# Mutating an antibody against a MoaD/ThiS family protein

The target is a MoaD/ThiS family protein from Youngiibacter: MRIEMKYIGVPLAGMTNARRTVTLPEGSTVDALIQSLIDDSPGTSRDNFRSVTCMVNKKNAGPNTMLHDGDEVFILGILGGG

The starting antibody Fv, numbered sequentially along each chain: VH: EVQLVESGGGLVKPGGSLKLSCAASGFTFSDYYMSWVRQTPEKRLEWVAMINDGGSEKYYPDSVKGRFTISRDNAKNTLYLQMSSLRSEDTAMYYCARAEARVFLSYWGQGTLVTVSA VL: DIQMTQSPASQSASLGESVTITCLASQTVYEIFAWYQQKPGKSPQLLIYAAETLADGVPSRFSGSGSGTKFSFKISSLQAEDFVSYYCQQSFSTPHTFGGGTKLEIK

The predicted pose of the binder on its target:
Amino acid sequence: MRIEMKYIGVPLAGMTNARRTVTLPEGSTVDALIQSLIDDSPGTSRDNFRSVTCMVNKKNAGPNTMLHDGDEVFILGILGGG
Amino acid sequence: EVQLVESGGGLVKPGGSLKLSCAASGFTFSDYYMSWVRQTPEKRLEWVAMINDGGSEKYYPDSVKGRFTISRDNAKNTLYLQMSSLRSEDTAMYYCARAEARVFLSYWGQGTLVTVSA
Amino acid sequence: DIQMTQSPASQSASLGESVTITCLASQTVYEIFAWYQQKPGKSPQLLIYAAETLADGVPSRFSGSGSGTKFSFKISSLQAEDFVSYYCQQSFSTPHTFGGGTKLEIK
């Protein structure tokens, strides 16, 4: 399935503040999306993503939120709260 | 339908205390960060507290830190703001708000008025 | 703390016109930035989040743009219900801070 994502906020290694398409297996969650970003970025880990928060299709999302083909995902790197 | 209903506002003297409540319904309360925002008589908006979904992390501006305590009871779907050492500058309409992605306040209650006057 | 300077404080316009409201942040907030509308006697309502994304149910005549320290909010083809107050907010860094507000008045 194809996901439209955008990362905004504090730069992470290899991440840009641009929209991109990510391909994931059917039935993937937000957690699987985060793991794919870690896998694509040398030197990153789950700890680097401790402060990120997510929205899926304009709604609050957590790690277990299921994704579907064509979903829009915002990943936010905030400061001073995470 | 999402509802947030604040209560507990009123008239209080400087140095006094007041506890606000916010009853939440129509959504899974325990999935959301929650915030308190106040609006002064001059119509300025001030963020005054934020709490994470589990209630373990709490955030305040310096203007209220040490005097205000945000808390939540996820079993009762209720958010609280304990206010102490109240000052005239704390006079405001107090709103509880649901945060999308921790930081975008997608739903606000109707507010409860706190007046601090001698 | 990040200061938000919102301008203008008030603006007059006629039905069908367009208006632009600006907020300046004292340091970068990236795109972790929102616009709220407040009708008289009501609580604020989220219009735009992540600088440019419309909240659900918000008409397409509203738009937002910007990143970093400078943000713009535009209403095209003003309707009678749009003559109310608007506030920007950064929520990148605590304390989360609002602009001073803009009251939009009908000519």

All structures and binding effects described here are computed predictions, not measurements.

## Candidate 1

What do tyrosine in place of heavy-chain Ala101 and glutamine in place of light-chain Glu52 do to binding?

Result: They severely impair predicted binding.

In the starting design, our first template, Ala101 touches target Met55 and hydrogen-bonds through its backbone to target Asn60, while Glu52 forms a salt bridge with target Lys6. The candidate cannot be placed reliably on the target, so crowding by tyrosine and loss of the charge pair are only possible explanations.

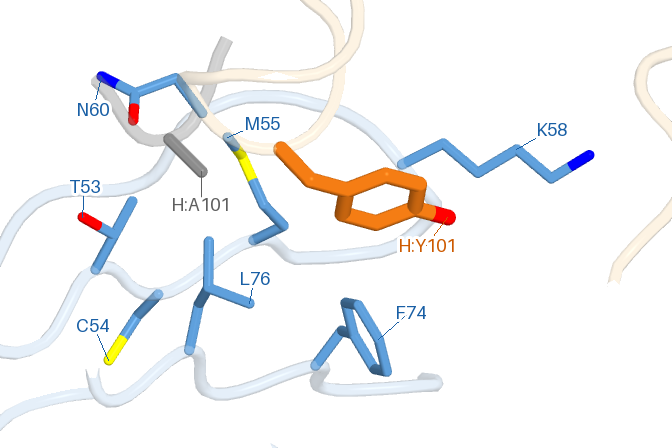
Tyrosine (orange) in place of heavy-chain Ala101 (gray), near target Met55 and Asn60 (blue). These views use one predicted model apiece and draw its polar contacts as dashes; the text counts only contacts that most of the models share.

## Candidate 2

Would glycine in place of heavy-chain Ala101 and lysine in place of heavy-chain Arg102 improve, impair or maintain binding?

Result: They likely maintain it, as modelled, and the template stays.

Glycine gives up target Met55, but its backbone keeps the bond to target Asn60 and also bonds to target Thr53. Lysine, long and positive like arginine, still lies against target Thr53 and Ile78. The losses and gains may cancel.

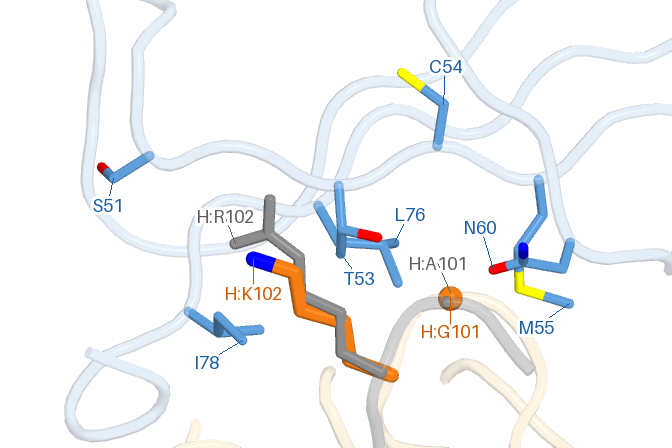
Glycine and lysine at heavy-chain 101 and 102, with target Thr53, Asn60 and Ile78.

## Candidate 3

Should we expect aspartate in place of light-chain Glu52 and lysine in place of light-chain Thr94 to change binding?

Result: Yes, predicted binding changes for the better, and both mutations enter the template.

The shorter acid preserves the salt bridge to target Lys6, although light-chain Glu31 loses its own. Threonine bonds to the backbone of target Gly80, whereas lysine reaches the terminal Gly82. Heavy-chain Arg102 gains bonds to the backbone of target Ser51 and Gly81. A better hold on the glycine tail may explain the gain, though neither mutation is tested alone.

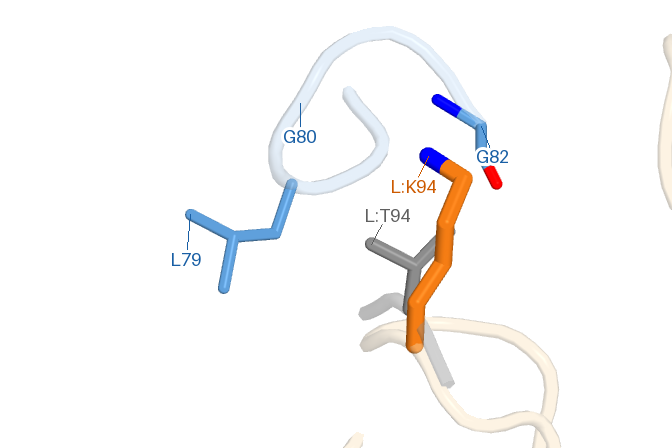
Lysine in place of light-chain Thr94, with target Leu79, Gly80 and Gly82.

## Candidate 4

What happens with glycine in place of light-chain Tyr30 and glutamate in place of light-chain Ala55?

Result: Predicted binding falls sharply.

The tyrosine ring covers target Gly9, Val10 and Pro11, while glycine makes no lasting contact. Position 55 only grazes target Lys58 either way, so uncovering that nonpolar loop is the likelier cause.

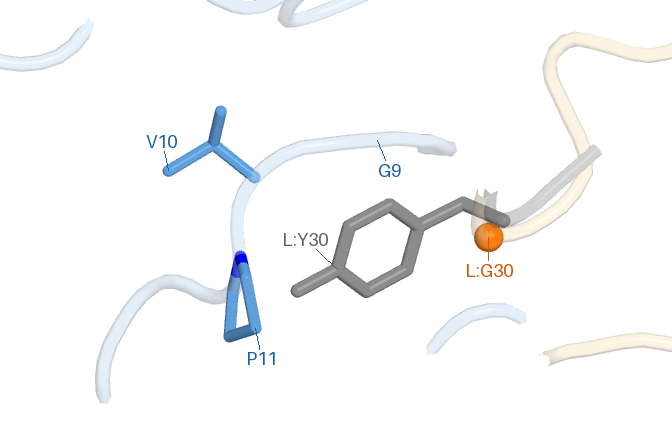
Glycine in place of light-chain Tyr30, with target Gly9, Val10 and Pro11.

## Candidate 5

What is your estimate for alanine in place of heavy-chain Val103 and tryptophan in place of light-chain Tyr49?

Result: They are predicted to impair binding greatly.

Valine rests against target Ile78 and Gly82, but alanine scarcely reaches Ile78. Tryptophan keeps tyrosine's target partners, Met55, Lys58 and Phe74. Lost packing at 103 is a plausible cause, though the larger ring may also fit less well.

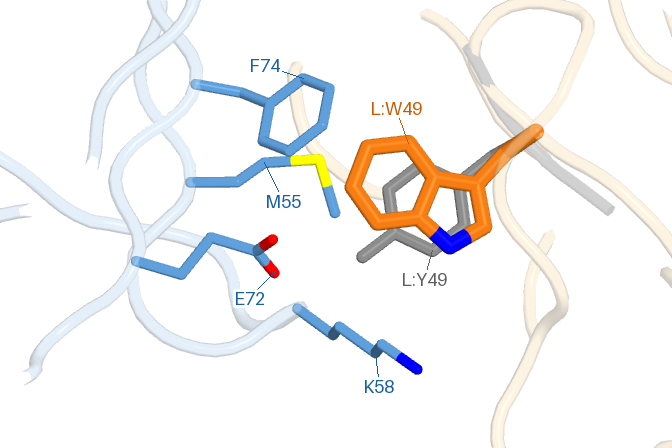
Tryptophan in place of light-chain Tyr49, with target Met55, Lys58 and Phe74.

## Candidate 6

Will asparagine in place of heavy-chain Arg102 and tyrosine in place of light-chain Leu54 leave binding intact?

Result: No, computed binding becomes much worse.

Asparagine bonds to target Thr53 but drops arginine's bonds to the backbone of target Ser51 and Gly81. Position 54 keeps its backbone bond to target Lys58. Light-chain Phe92 also loses its backbone pairing with target Leu79, suggesting a looser grip near the tail.

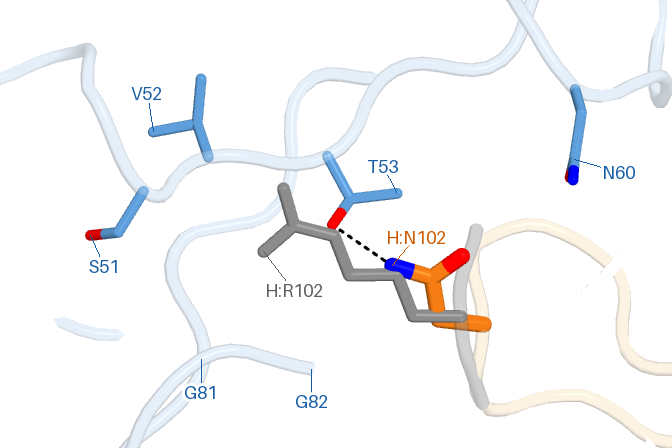
Asparagine in place of heavy-chain Arg102, with target Ser51, Thr53 and Gly81.

## Candidate 7

How do tyrosine in place of light-chain Ser91 and tryptophan in place of light-chain Ser93 affect binding?

Result: They strongly impair predicted binding.

The serines sit at the fringe of target Ile78 and Leu79. Tyrosine merely brushes target Leu76, and tryptophan meets target Gly81. Meanwhile, heavy-chain Asp31 and Glu100 lose their hydrogen bonds to target Asn60, so the added bulk may unseat the other chain.

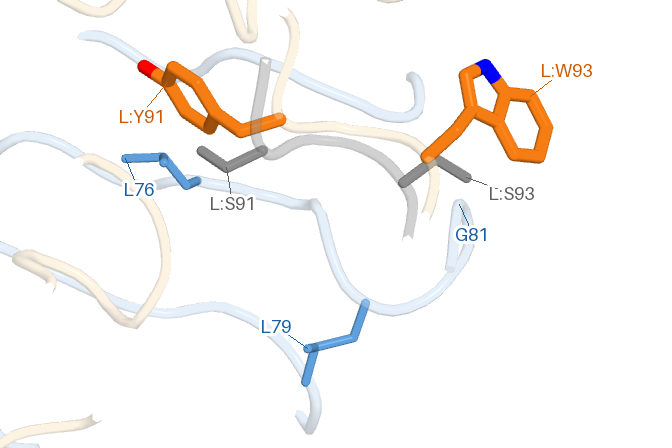
Tyrosine and tryptophan at light-chain 91 and 93, with target Leu76, Leu79 and Gly81.

## Candidate 8

Are aspartate in place of light-chain Ala50 and methionine in place of light-chain Asp52 likely to help, hurt or make no difference?

Result: They are expected to hurt binding badly.

In the template, Ala50 sits against target Phe74 and Asp52 pairs with target Lys6. No trustworthy arrangement emerges for the candidate. Pressing a charge against a nonpolar ring could be costly, as could removing the salt bridge.

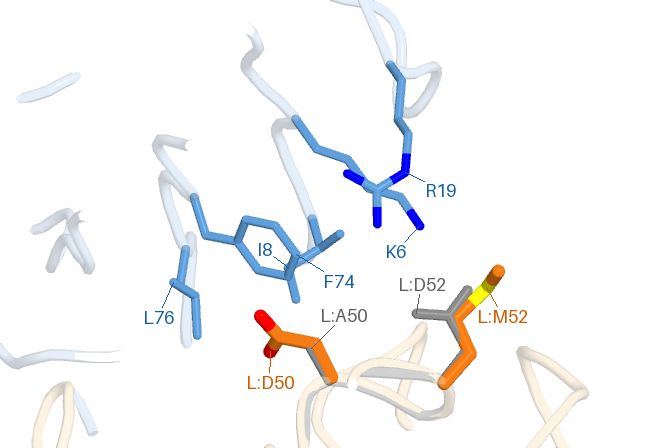
Aspartate and methionine at light-chain 50 and 52, overlaid on the template's pose near target Lys6 and Phe74.

## Candidate 9

Should glycine in place of heavy-chain Ala101 and proline in place of heavy-chain Val103 preserve binding or change it?

Result: They change predicted binding for the worse.

Glycine bonds to target Thr53 and Asn60 but lacks alanine's packing against target Met55 and Leu76. Proline retains target Ile78 and loses Gly82. Since glycine is tolerated in candidate 2, the cost may come from proline's rigid backbone or from the changed template.

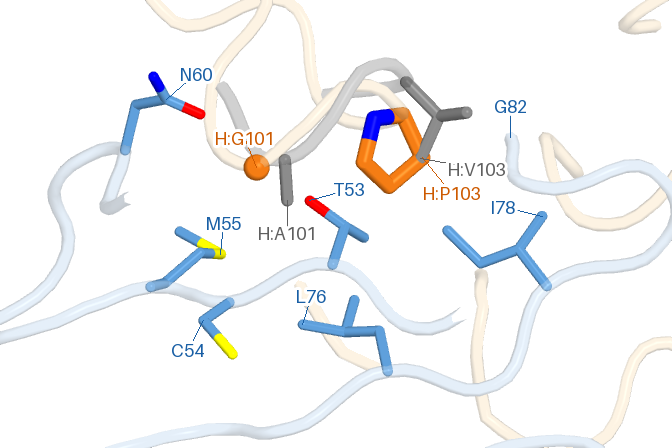
Glycine and proline at heavy-chain 101 and 103, with target Met55, Leu76, Ile78 and Gly82.

## Candidate 10

How would you rate aspartate in place of heavy-chain Ser106 and isoleucine in place of light-chain Thr53?

Result: Binding is predicted to be far weaker.

Neither residue at 106 steadily contacts the target, and isoleucine touches target Phe74 just as threonine does. These direct contacts do not explain the drop. The effect may be indirect, as heavy-chain Phe104 loses target Met55 and light-chain Tyr49 loses target Lys58.

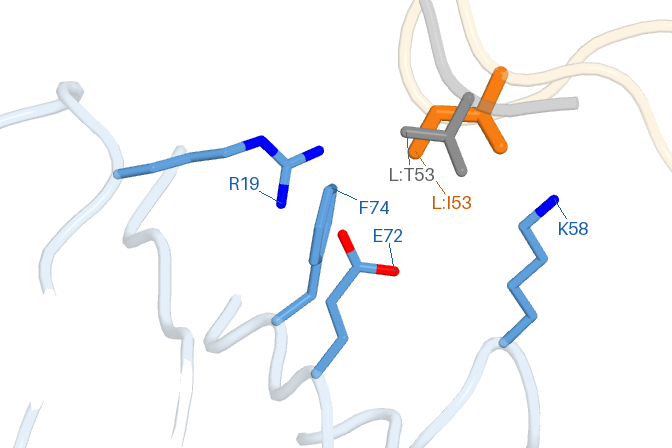
Isoleucine in place of light-chain Thr53, with target Lys58, Glu72 and Phe74.

## Candidate 11

What do serine in place of heavy-chain Arg102 and leucine in place of light-chain Asp56 do to binding?

Result: They enhance predicted binding, and both join the template.

Serine trades arginine's bonds to target Ser51 and Gly81 for a bond to the backbone of Gly82. Heavy-chain Ala101 now reaches target Thr53, and heavy-chain Tyr33 meets target Gly82, perhaps because serine leaves room. Aspartate only skims target Lys58 and Lys59, whereas leucine lies against Lys58, whose long hydrocarbon stem can suit a nonpolar partner. Either mutation could supply the gain.

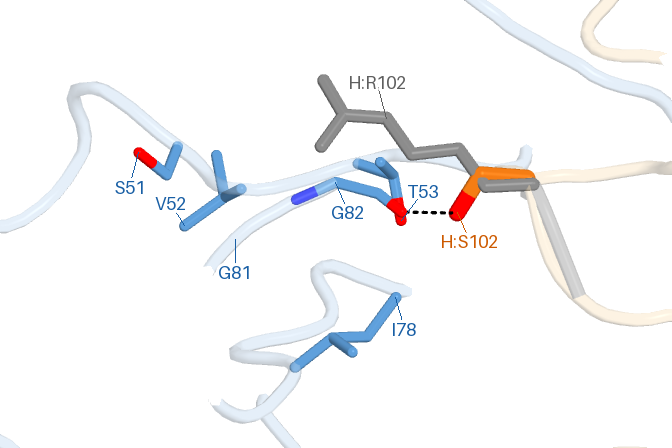
Serine in place of heavy-chain Arg102, with target Ser51, Thr53, Gly81 and Gly82.

## Candidate 12

Would you expect tryptophan in place of heavy-chain Tyr32 and serine in place of heavy-chain Phe104 to alter binding?

Result: Yes, modelled binding is much worse.

Tyrosine leans on target Asn60, but tryptophan meets target Lys58 and Lys59 instead, and heavy-chain Asp31 and Glu100 lose their bonds to Asn60. Serine abandons phenylalanine's contacts with target Met55 and Leu76. Both the disturbed polar network and the lost nonpolar cover probably matter.

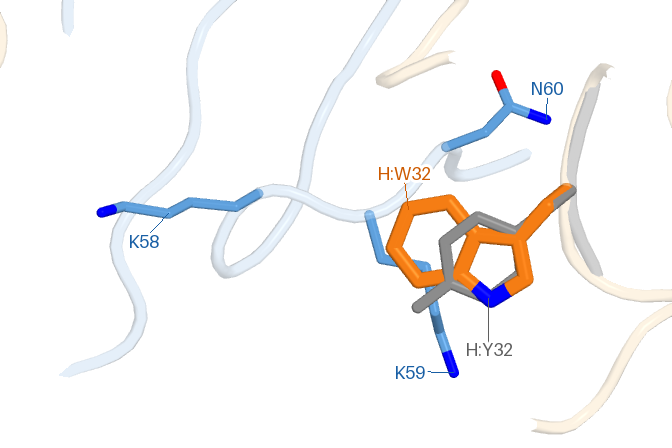
Tryptophan in place of heavy-chain Tyr32 near target Lys58, Lys59 and Asn60, with the template overlaid on the new pose.

## Candidate 13

What follows from isoleucine in place of heavy-chain Tyr32 and glutamate in place of light-chain Asp52?

Result: Predicted binding is essentially unchanged, and the template stays.

Isoleucine preserves tyrosine's contact with target Asn60. In this template Asp52 hardly reaches target Lys6 and Arg19, while the longer glutamate forms salt bridges with them. These bring no evident net gain, perhaps because pairing charges means stripping away their water.

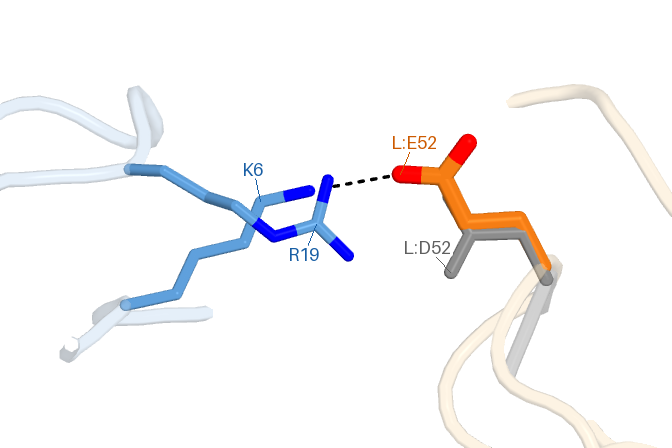
Glutamate in place of light-chain Asp52, with target Lys6 and Arg19.

## Candidate 14

Would histidine in place of heavy-chain Ala101 and asparagine in place of light-chain Lys94 improve, impair or maintain binding?

Result: They likely impair it severely, according to the prediction.

Histidine touches target Met55 and Phe74 but forfeits alanine's backbone bonds to target Thr53 and Asn60, suggesting that a ring does not fit here. Asparagine contacts target Gly81 without lysine's hydrogen bond, which may add to the loss.

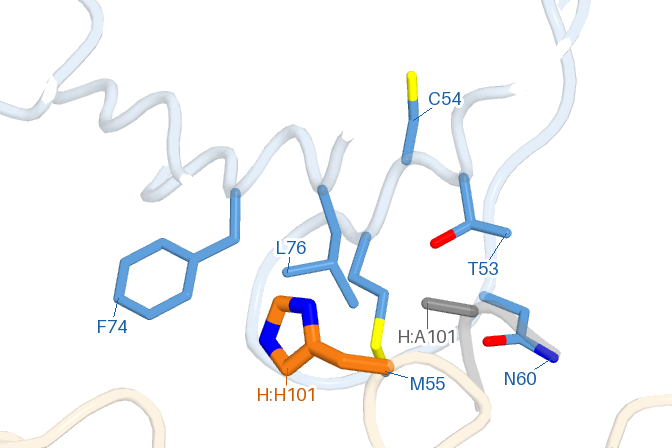
Histidine in place of heavy-chain Ala101, with target Thr53, Met55, Asn60 and Phe74.

## Candidate 15

Should we expect glycine in place of heavy-chain Ala101 and isoleucine in place of light-chain Thr53 to leave binding intact?

Result: No, predicted binding declines steeply.

Of alanine's contacts, glycine keeps only the backbone bond to target Thr53. Isoleucine retains target Phe74 and adds Lys6, but the antibody shifts and loses hydrogen bonds to target Asn60. Isoleucine also accompanies the large drop in candidate 10, making it a suspect, though it is never tested alone.

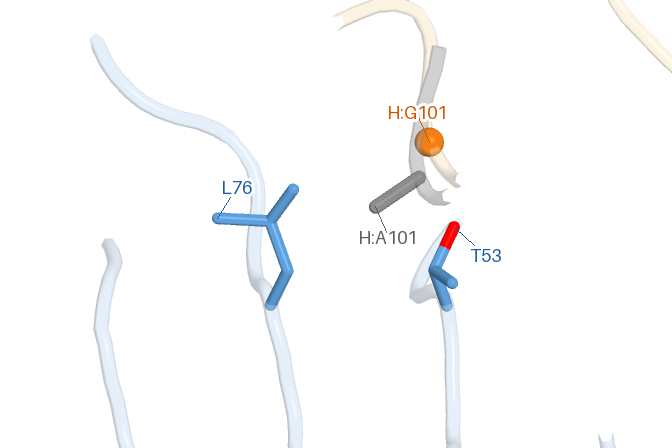
Glycine in place of heavy-chain Ala101 near target Thr53 and Leu76, with the template overlaid on the new pose.

## Candidate 16

How does binding respond to threonine in place of heavy-chain Ser102 and leucine in place of heavy-chain Phe104?

Result: It is predicted to weaken greatly.

Threonine loses serine's bond to target Gly82 and makes only glancing contacts. Leucine keeps target Met55 but misses Leu76. Both mutations look conservative, so exact shape appears to matter in this loop.

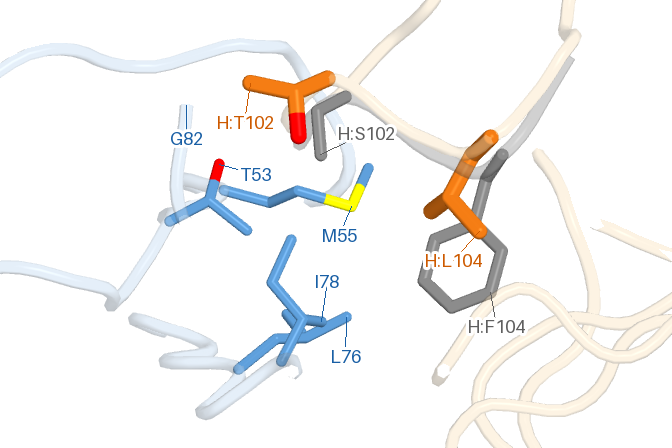
Threonine and leucine at heavy-chain 102 and 104, with target Met55, Leu76 and Gly82.

## What does this target want?

Candidate 11 has the best predicted binding: VH: EVQLVESGGGLVKPGGSLKLSCAASGFTFSDYYMSWVRQTPEKRLEWVAMINDGGSEKYYPDSVKGRFTISRDNAKNTLYLQMSSLRSEDTAMYYCARAEASVFLSYWGQGTLVTVSA VL: DIQMTQSPASQSASLGESVTITCLASQTVYEIFAWYQQKPGKSPQLLIYAADTLALGVPSRFSGSGSGTKFSFKISSLQAEDFVSYYCQQSFSKPHTFGGGTKLEIK

It differs from the start by heavy-chain Ser102 and light-chain Asp52, Leu56 and Lys94.

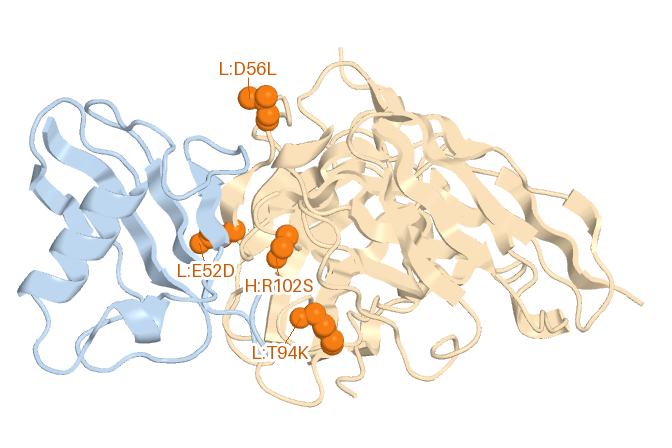
The final complex, with the target pale blue, the antibody pale orange and the mutated side chains as orange spheres.

The predictions favor close nonpolar cover of target Met55, Phe74, Leu76 and Ile78. This comes from aromatic heavy-chain Phe104 and light-chain Tyr49, with compact heavy-chain Ala101 and Val103 and light-chain Ala50 and Thr53. The rings of light-chain Tyr30 and Phe92 cover the target's Gly9 to Pro11 loop.

Around this core, they favor hydrogen bonds to target Asn60 from heavy-chain Asp31, Glu100 and Ala101, and to the glycine tail from heavy-chain Ser102 and light-chain Lys94. Light-chain Leu56 suits target Lys58, and either acid appears acceptable at light-chain 52.

Because the mutations come in pairs, individual preferences remain inferences. Even so, the predictions argue against rings at heavy-chain 101 or light-chain 91 and 93, charge at light-chain 50, isoleucine at light-chain 53, and shrinking heavy-chain Phe104 or light-chain Tyr30.